# Minibinder mutations against a DUF5666 domain-containing protein

The target is a DUF5666 domain-containing protein: MATQIAGPVRLPDGTIPAHGRVIFRPKNGGIVGATTISGGPVVAPISGAGMIDVELVGRAGGVPYTVTVEHWSEAENRLVTTMLPDVVPTGAAGPFTLMDLVAVEIPRDARSEATWKRGDTINIGGQWIDEFGRPVDLTGMTVSAAMRGPDGITRPLTVHVSDAVKGMLEISMSAGLSAQLPLGAHWVDVKVTSGVRISRTQSGTIHIVREVTP

The starting binder is: MYEERRKRAKKIIERIAREFEKDGWKVELYEKDNGFDLVARKDDEVIFIWVLIGDDGLFLMWSNFRDLLEELRR

The two are predicted to dock like this:
Amino acid sequence: MATQIAGPVRLPDGTIPAHGRVIFRPKNGGIVGATTISGGPVVAPISGAGMIDVELVGRAGGVPYTVTVEHWSEAENRLVTTMLPDVVPTGAAGPFTLMDLVAVEIPRDARSEATWKRGDTINIGGQWIDEFGRPVDLTGMTVSAAMRGPDGITRPLTVHVSDAVKGMLEISMSAGLSAQLPLGAHWVDVKVTSGVRISRTQSGTIHIVREVTP
Amino acid sequence: MYEERRKRAKKIIERIAREFEKDGWKVELYEKDNGFDLVARKDDEVIFIWVLIGDDGLFLMWSNFRDLLEELRR
């Protein structure tokens, strides 16, 4: 669905250019779906009043656009290009200002995917249960967990068995290690070893997203 | 096999959902290829639970570190 962006263009120094253009480029340019071939720019001219009015196509997954402003610099007596923060079209019709659509971490108020910010301490509660919903006694068993990121690297998770009789454990990763994770989907499973038997869960998914606060 | 374990897992997570609803939580259940997700909301609290299906049982994972079996027994 197209999202209308309308309103003033404000440069980082607080000024509003009277002319020029704003160039929007999808960050995954060159990626094409059945309905779009173009990873090319969408160009919005800036009016004499410093206003734009343009439509951007929202894409599945909320693909960000880079935003650049070409404008005349009186100080440099030439055309210059200024980078603005990325924007993410919402899919709503609008109109929105550029500032309304600045790429921020979309709140994931626990809708359908487990999500942590890169650099946060990861803490997950866990419990092993049988096919009837009864706790599995983990006494004498070894439990481990790991995650594999988009970079193909498998990283261990710390597992602490908090109540073996009740099948309860805590799975964690320190903030320091979490800060080194690639962004995106990571596959996770849990492995139980009992004597010579080894059993793993099917893989689940967690998502690592960019932090806002450094 | 896997389909049978999945059917049993679904019954378990639906039972968990009913217990949350009885306690006043608003519950959403999502069925996924690799398991199930449950999101429970009450006031400002959100509990995310997801289920991994294994050969020897089910593994429940959650944020906020609540004891889910204590909730079921209540």

Every structure and outcome here comes from computer prediction, and none has been measured in a lab.

## The binder's third strand and its neighbors

The first variant is F48R. Binder F48 sits on strand 3, where its ring lies against target A110, S112, E113 and A114. Predicted affinity is about the same as for the starting design, which remains the incumbent, the best design so far. The arginine keeps the contact with target S112 and hydrogen bonds to the backbone of target R111. This stretch of the target is largely polar, so a hydrogen bond may be a fair trade for aromatic packing.

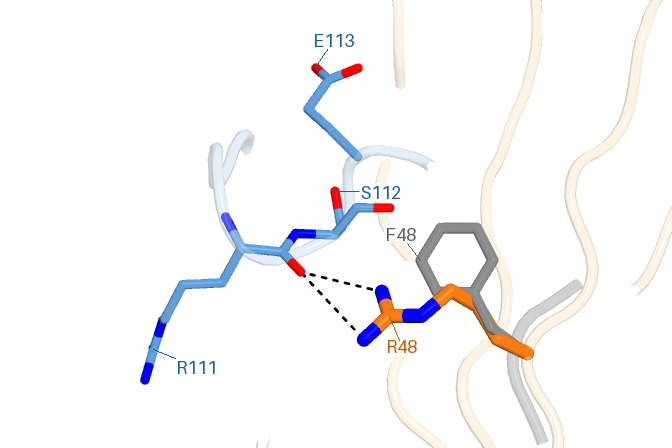
F48R beside target R111, S112 and E113, with the old binder laid onto the new pose, the old side chain gray, the new one orange and target residues blue. Dashes in these pictures mark polar contacts in a single prediction; the discussion ignores those that don't recur across predictions.

Next comes D37S+L52W. Binder D37, on strand 2, only grazes target S112 and E113, while L52, on strand 3, rests on target T201. Predicted binding is essentially unchanged, and neither mutation is kept. The serine hydrogen bonds to the backbone of target S112, and the tryptophan spreads over target V188, T201 and G204. However, the salt bridge from binder R8 to target E131 disappears, so gains and losses may cancel.

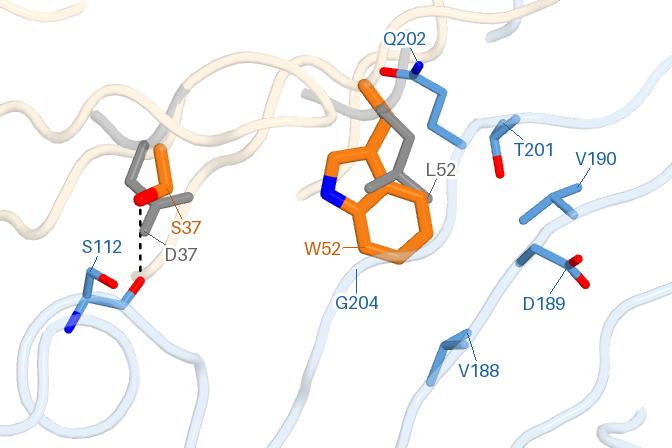
D37S+L52W, with target S112, V188, T201 and G204 among the residues drawn.

## The fourth strand and the first

L58T+F59M changes the binder strand that pairs with the target's sheet. Binder L58 packs against target I129 and makes a backbone hydrogen bond with it. Binder F59 sits in a mostly hydrophobic pocket formed by target G126, Q127, W128, L169, I171 and V190. This variant is predicted to bind better and becomes the incumbent.

The threonine preserves both interactions with target I129, and the methionine reaches the same pocket residues except I171. Binder D56 also gains a salt bridge to target R197. Threonine is a good strand former, and flexible methionine may fit the pocket more easily than a rigid ring, but the credit cannot be divided between them.

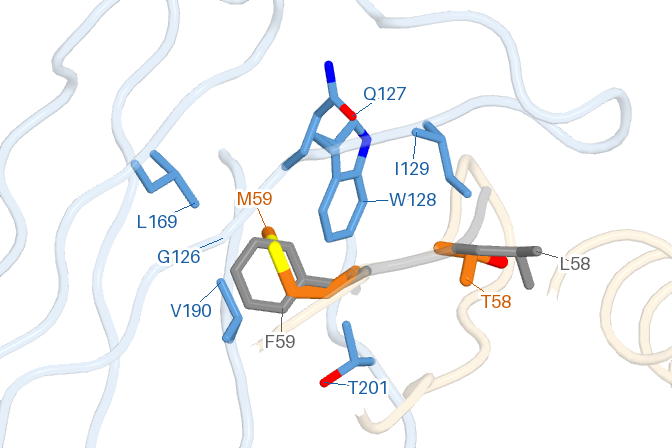
L58T+F59M, with target W128, I129, L169 and V190 among the surrounding residues.

K26E reverses a charge on binder strand 1, at a position with no consistent target contact. Predicted affinity holds level, and the incumbent stays. The glutamate makes no steady contact either, which is probably why its charge matters so little.

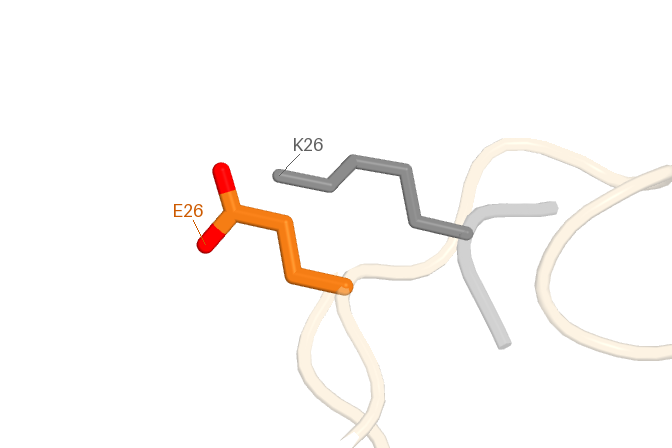
K26E, with no target residue near enough to be drawn.

E28D shortens an acidic side chain on the same binder strand, again one without a lasting target contact. The variant is predicted to bind about as well as the incumbent and is set aside. The aspartate also stays out of the interface, and keeping the charge makes this a mild change.

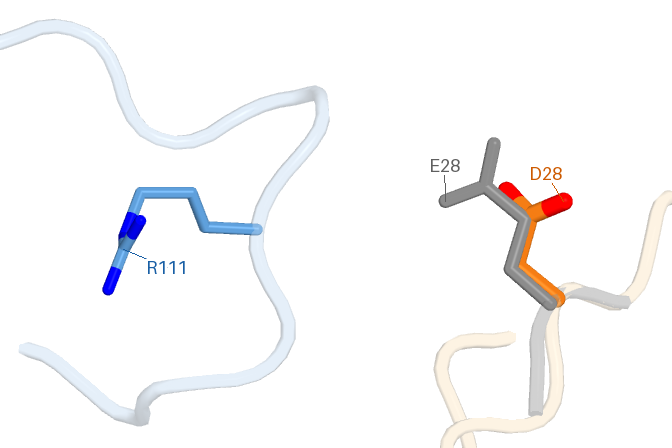
E28D, shown with target R111.

In K32R+M61K, the binder loop residue K32 starts out in a salt bridge with target E113, and M61, on strand 4, lies against target I124. Predicted binding is far weaker, so the pair is dropped. The variant has no reliable binding pose from which to read contacts. Arginine keeps the charge at position 32, whereas lysine puts a new charge beside a hydrophobic target residue. That makes M61K the likelier cause, although it is not tested alone.

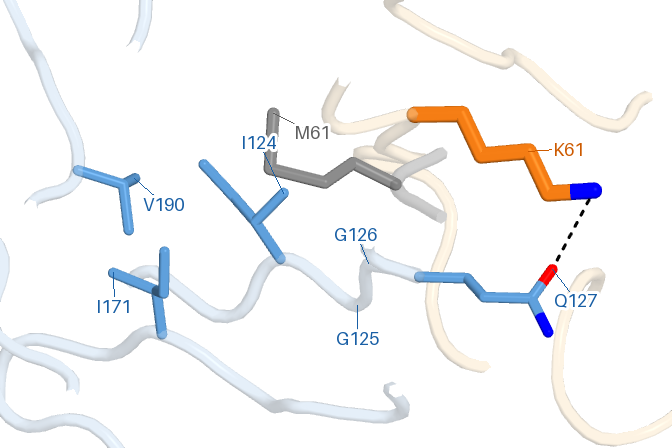
M61K near target I124, G125, G126, Q127, I171 and V190.

M59L alters the binder residue occupying the pocket of target G126, Q127, W128, L169 and V190. Predicted affinity falls sharply, and methionine stays. Here too, the model cannot settle on a pose. Leucine is hydrophobic like methionine and phenylalanine, so shape may be the issue: it branches without being flat and has a shorter reach than either. With no dependable structure, that remains a guess.

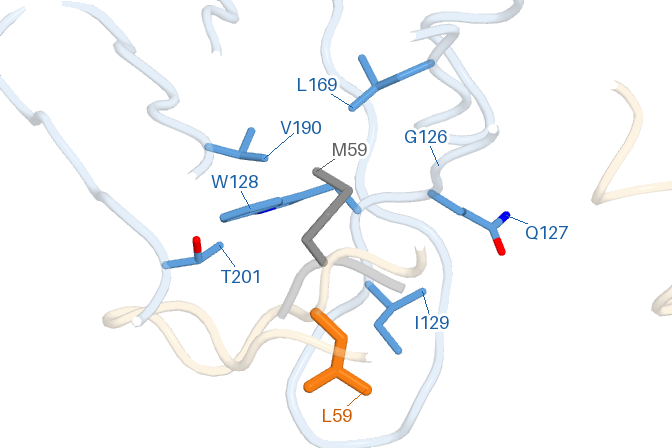
M59L laid onto the earlier design's pose, near target W128, L169 and V190.

## The turn between strands 3 and 4, and the pairing beyond it

I53H+G57L places a mutation on each side of the binder's turn. I53 makes a backbone hydrogen bond with target Q202, and G57 only brushes target W128 and I129. The variant is predicted to bind much more weakly and is discarded.

The histidine keeps the backbone bond and adds a further hydrogen bond and packing with target Q202, while the leucine meets target W128 and V136. These extra contacts do not explain the result. The cost may lie within the binder, since turns often depend on the backbone angles that glycine allows, and isoleucine is a better strand former than histidine.

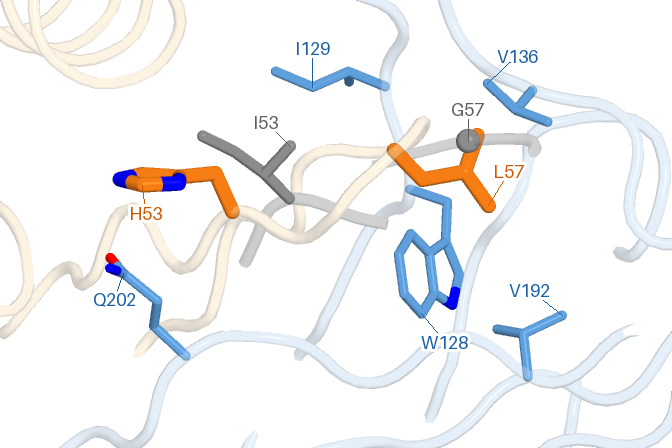
I53H+G57L, with target W128, V136 and Q202 among the residues drawn.

G54A adds a methyl group near the end of binder strand 3, where the glycine makes only glancing contact with target R200 and T201. Predicted affinity rises greatly, and this variant takes over as the incumbent.

The alanine packs against target T201, and the pose shifts. Binder D55 now makes a backbone hydrogen bond with target R200, binder R15 bonds to the backbone of target F132, and binder W50 rests on target E113. Strand 4 also slides along the target by one residue. Binder M59, M61 and S63 now pair with target I129, Q127 and G125, respectively, and binder L60 takes over the pocket from M59. The methyl probably fills a small gap and stiffens the backbone, favoring an arrangement that improves the fit well beyond the mutated site.

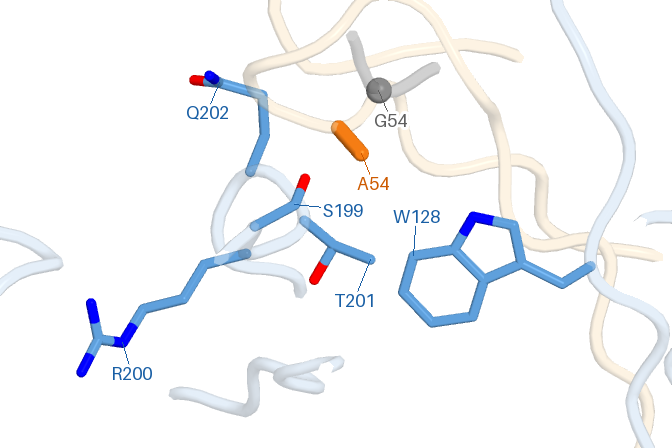
G54A beside target W128, S199, R200, T201 and Q202.

The next variant is E28Q+L60Y. Binder E28 still has no steady partner, while L60 sits among target G126, W128, L169 and V190. Predicted affinity is much lower, and the incumbent is retained.

The glutamine stays clear of the target. The tyrosine reaches further, to target I171, and hydrogen bonds to the backbones of target I124 and G126. The pose moves, though, and binder M61 loses its packing on target I129. Since position 28 has already tolerated a change, tyrosine is the main suspect. Its bulk and hydroxyl may be hard to bury without displacing the strand.

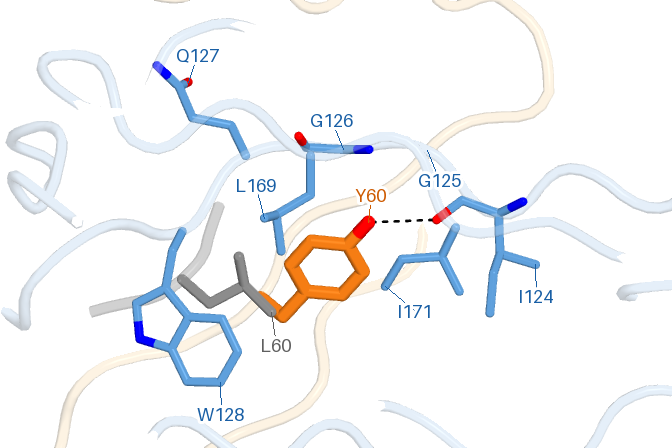
L60Y among target I124, G125, G126, Q127, W128, L169 and I171.

F65R changes the binder loop after strand 4. F65 lay against target N123, I124 and G125 in the starting design, but has no regular contact in the incumbent. The variant is predicted to bind more tightly, making it the new incumbent. The arginine has no steady target partner either. Elsewhere, binder F48 gains packing on target A110 and binder W62 loses it on target V188, which does little to explain the gain. Replacing an unused hydrophobic ring with a charged side chain may simply suit a position left facing water.

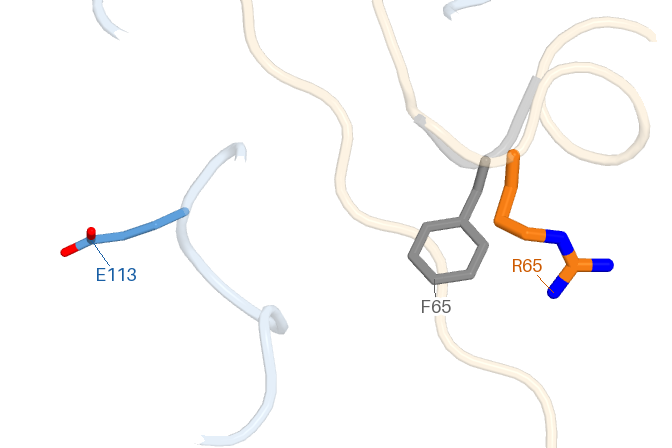
F65R, shown with target E113.

G57K+S63Y changes both ends of binder strand 4. G57 now just skims target E131, and S63 makes a backbone hydrogen bond with target G125. This variant is predicted to bind far worse and is not carried forward.

The lysine lies against target W128, D130 and V136. The tyrosine packs on target A114 and W116 and hydrogen bonds to the backbones of target E113 and A114. The pose shifts, and the backbone bonds from binder position 63 to target G125 and from binder D55 to target R200 are gone. The larger side chains seem to gain contacts at the expense of strand pairing. Both variants replacing G57 fare badly, though each carries a second mutation.

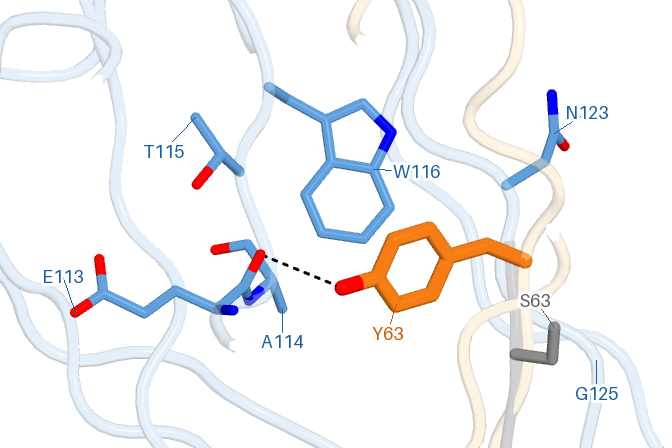
S63Y near target E113, A114, T115, W116, N123 and G125.

## The flanking loops and helices

In N34F+R41Q, binder N34 is a loop residue that packs against target Q202 and hydrogen bonds to the backbone of target S203. Binder R41, on strand 2, has no stable contact in the incumbent. Predicted affinity drops a long way, so both mutations are left behind.

The phenylalanine makes only marginal contact with target S203 and G204, and the glutamine finds no partner. As the pose changes, binder I12, F48 and W50 lose their packing on target F132, A110 and E113, respectively. A phenyl ring cannot reproduce asparagine's hydrogen bond, so the loop has plausibly lost an anchor, although R41Q may contribute.

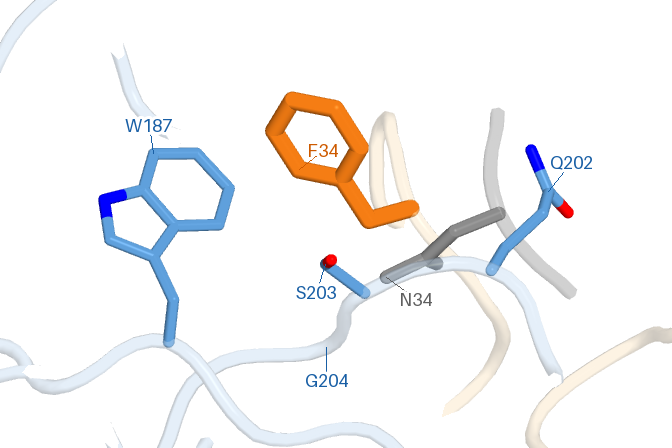
N34F beside target W187, Q202, S203 and G204.

E70K reverses a charge on binder helix 2, where the glutamate is only loosely in touch with target S162 and M168. Predicted binding is much the same, and the incumbent stands. The lysine merely grazes target M168, suggesting that this position is too peripheral for its charge to count.

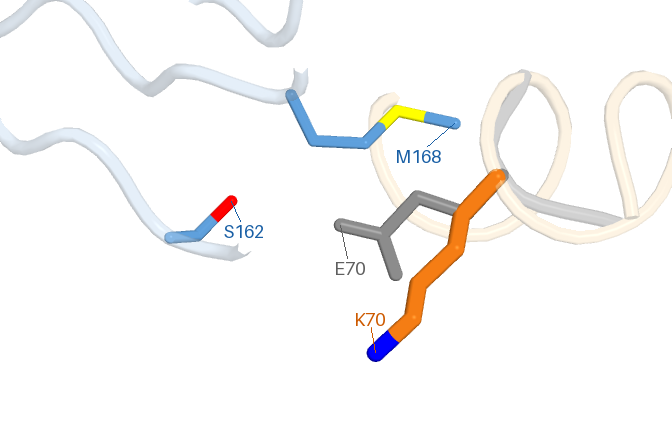
E70K with target S162 and M168.

M59K changes a binder residue that now packs against target I129 and shares a backbone hydrogen bond with it. Predicted binding is much weaker, and methionine is kept.

The lysine retains both interactions and adds a hydrogen bond to the backbone of target E131. However, binder I12 and R15, on helix 1, both lose their hold on target F132. A charged group here may disturb how that helix sits against the target loop. Leucine also fared badly at this position, but in the earlier strand alignment, so the causes need not be the same.

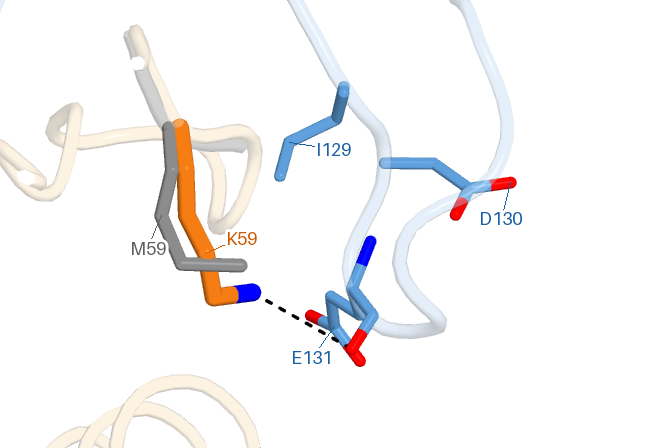
M59K next to target I129, D130 and E131.

I16M+D37Q involves two lightly engaged binder residues. I16, on helix 1, is at the fringe of target I129 and G133, and D37 is at the fringe of target S112. The variant is predicted to bind far more weakly and is dropped.

The methionine has no steady target contact, and the glutamine hardly reaches target E113. The pose shifts, again separating binder I12 and R15 from target F132. The mutated residues' own contacts explain little. Position 37 accepted serine in an earlier pair, so altered packing of helix 1 by I16M is one possibility, but the longer glutamine could also be responsible.

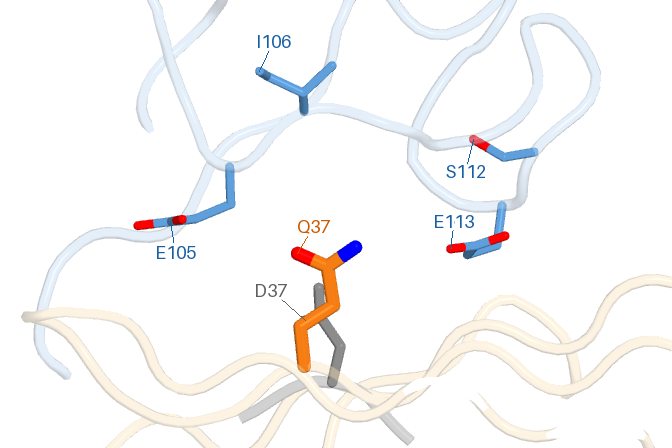
D37Q near target E105, I106, S112 and E113.

## Strand 3 along the target's loops

F48I replaces the binder ring that now rests on target A110 and R111. Predicted affinity shows no real change, so phenylalanine stays. The isoleucine packs against target S112 instead. Together with F48R, this suggests that the site does not need an aromatic side chain.

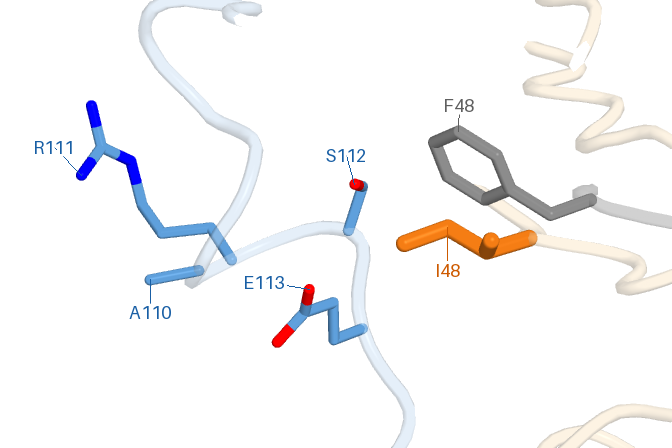
F48I beside target A110, R111, S112 and E113.

F48H+A54M changes that same binder ring along with the alanine that sits against target T201. Predicted affinity is far lower, and the incumbent remains.

The histidine lies on target S112 and E113, and the methionine extends across target W128, S199, R200 and T201. Binder I12 and R15 lose their contacts with target F132, and binder W50 leaves target E113. Because position 48 tolerates quite different residues, A54M is the likelier cause, though histidine is not tested alone. A space that suits a methyl group may be too tight for methionine.

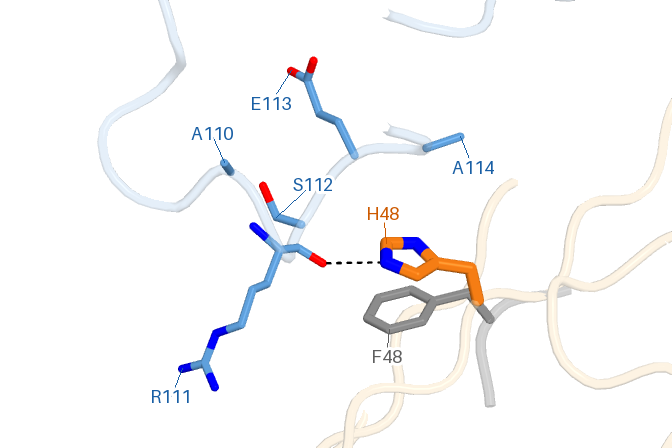
F48H near target A110, R111, S112, E113 and A114.

## What this target wants from a binder

The best design overall carries G54A+L58T+F59M+F65R. It is predicted to bind far better than the starting design, and its interface is modelled with confidence.

Its sequence is: MYEERRKRAKKIIERIAREFEKDGWKVELYEKDNGFDLVARKDDEVIFIWVLIADDGTMLMWSNRRDLLEELRR

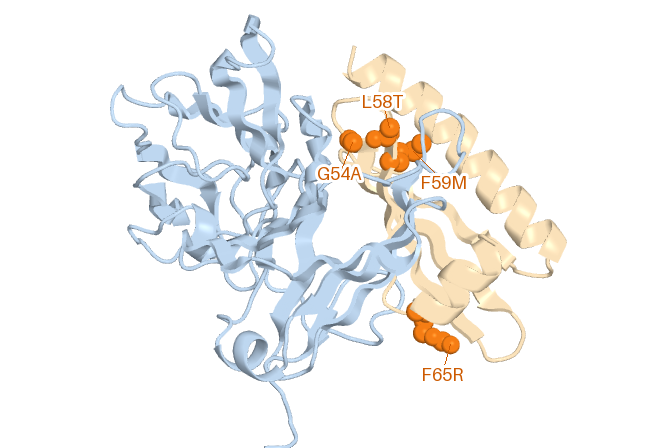
The whole final complex, with the target pale blue, the binder pale orange and the side chains that differ from the start as orange spheres.

The predictions favor a binder that pairs through its backbone with two stretches of the target. Binder M59, M61 and S63 bond to target I129, Q127 and G125, while binder I53 and D55 bond to target Q202 and R200. Along strand 4, they favor threonine at position 58 against target W128, uncharged methionines at 59 and 61 against target I129, and a medium-sized hydrophobic residue at 60 in the pocket of target W128, L169 and V190. Position 54 does best with alanine against target T201, the one single mutation that brings a large predicted gain.

Around that core, the favored design keeps binder I12 and R15 on target F132, the polar N34 on the backbone of target S203, and salt bridges from binder R8 to target E131 and from binder R66 to target E170. Arginine is preferred to phenylalanine at binder position 65, while positions 26, 28, 48 and 70 allow some freedom.

The predictions argue against leucine or lysine at binder position 59. Less firmly, since these changes come in pairs, they argue against bulky residues at 34, 54, 60 and 63, a charge at 61, and the loss of G57. Larger side chains often add contacts here while predicted affinity falls, so the predictions favor residues that preserve the strand pairing and keep helix 1 seated against the target.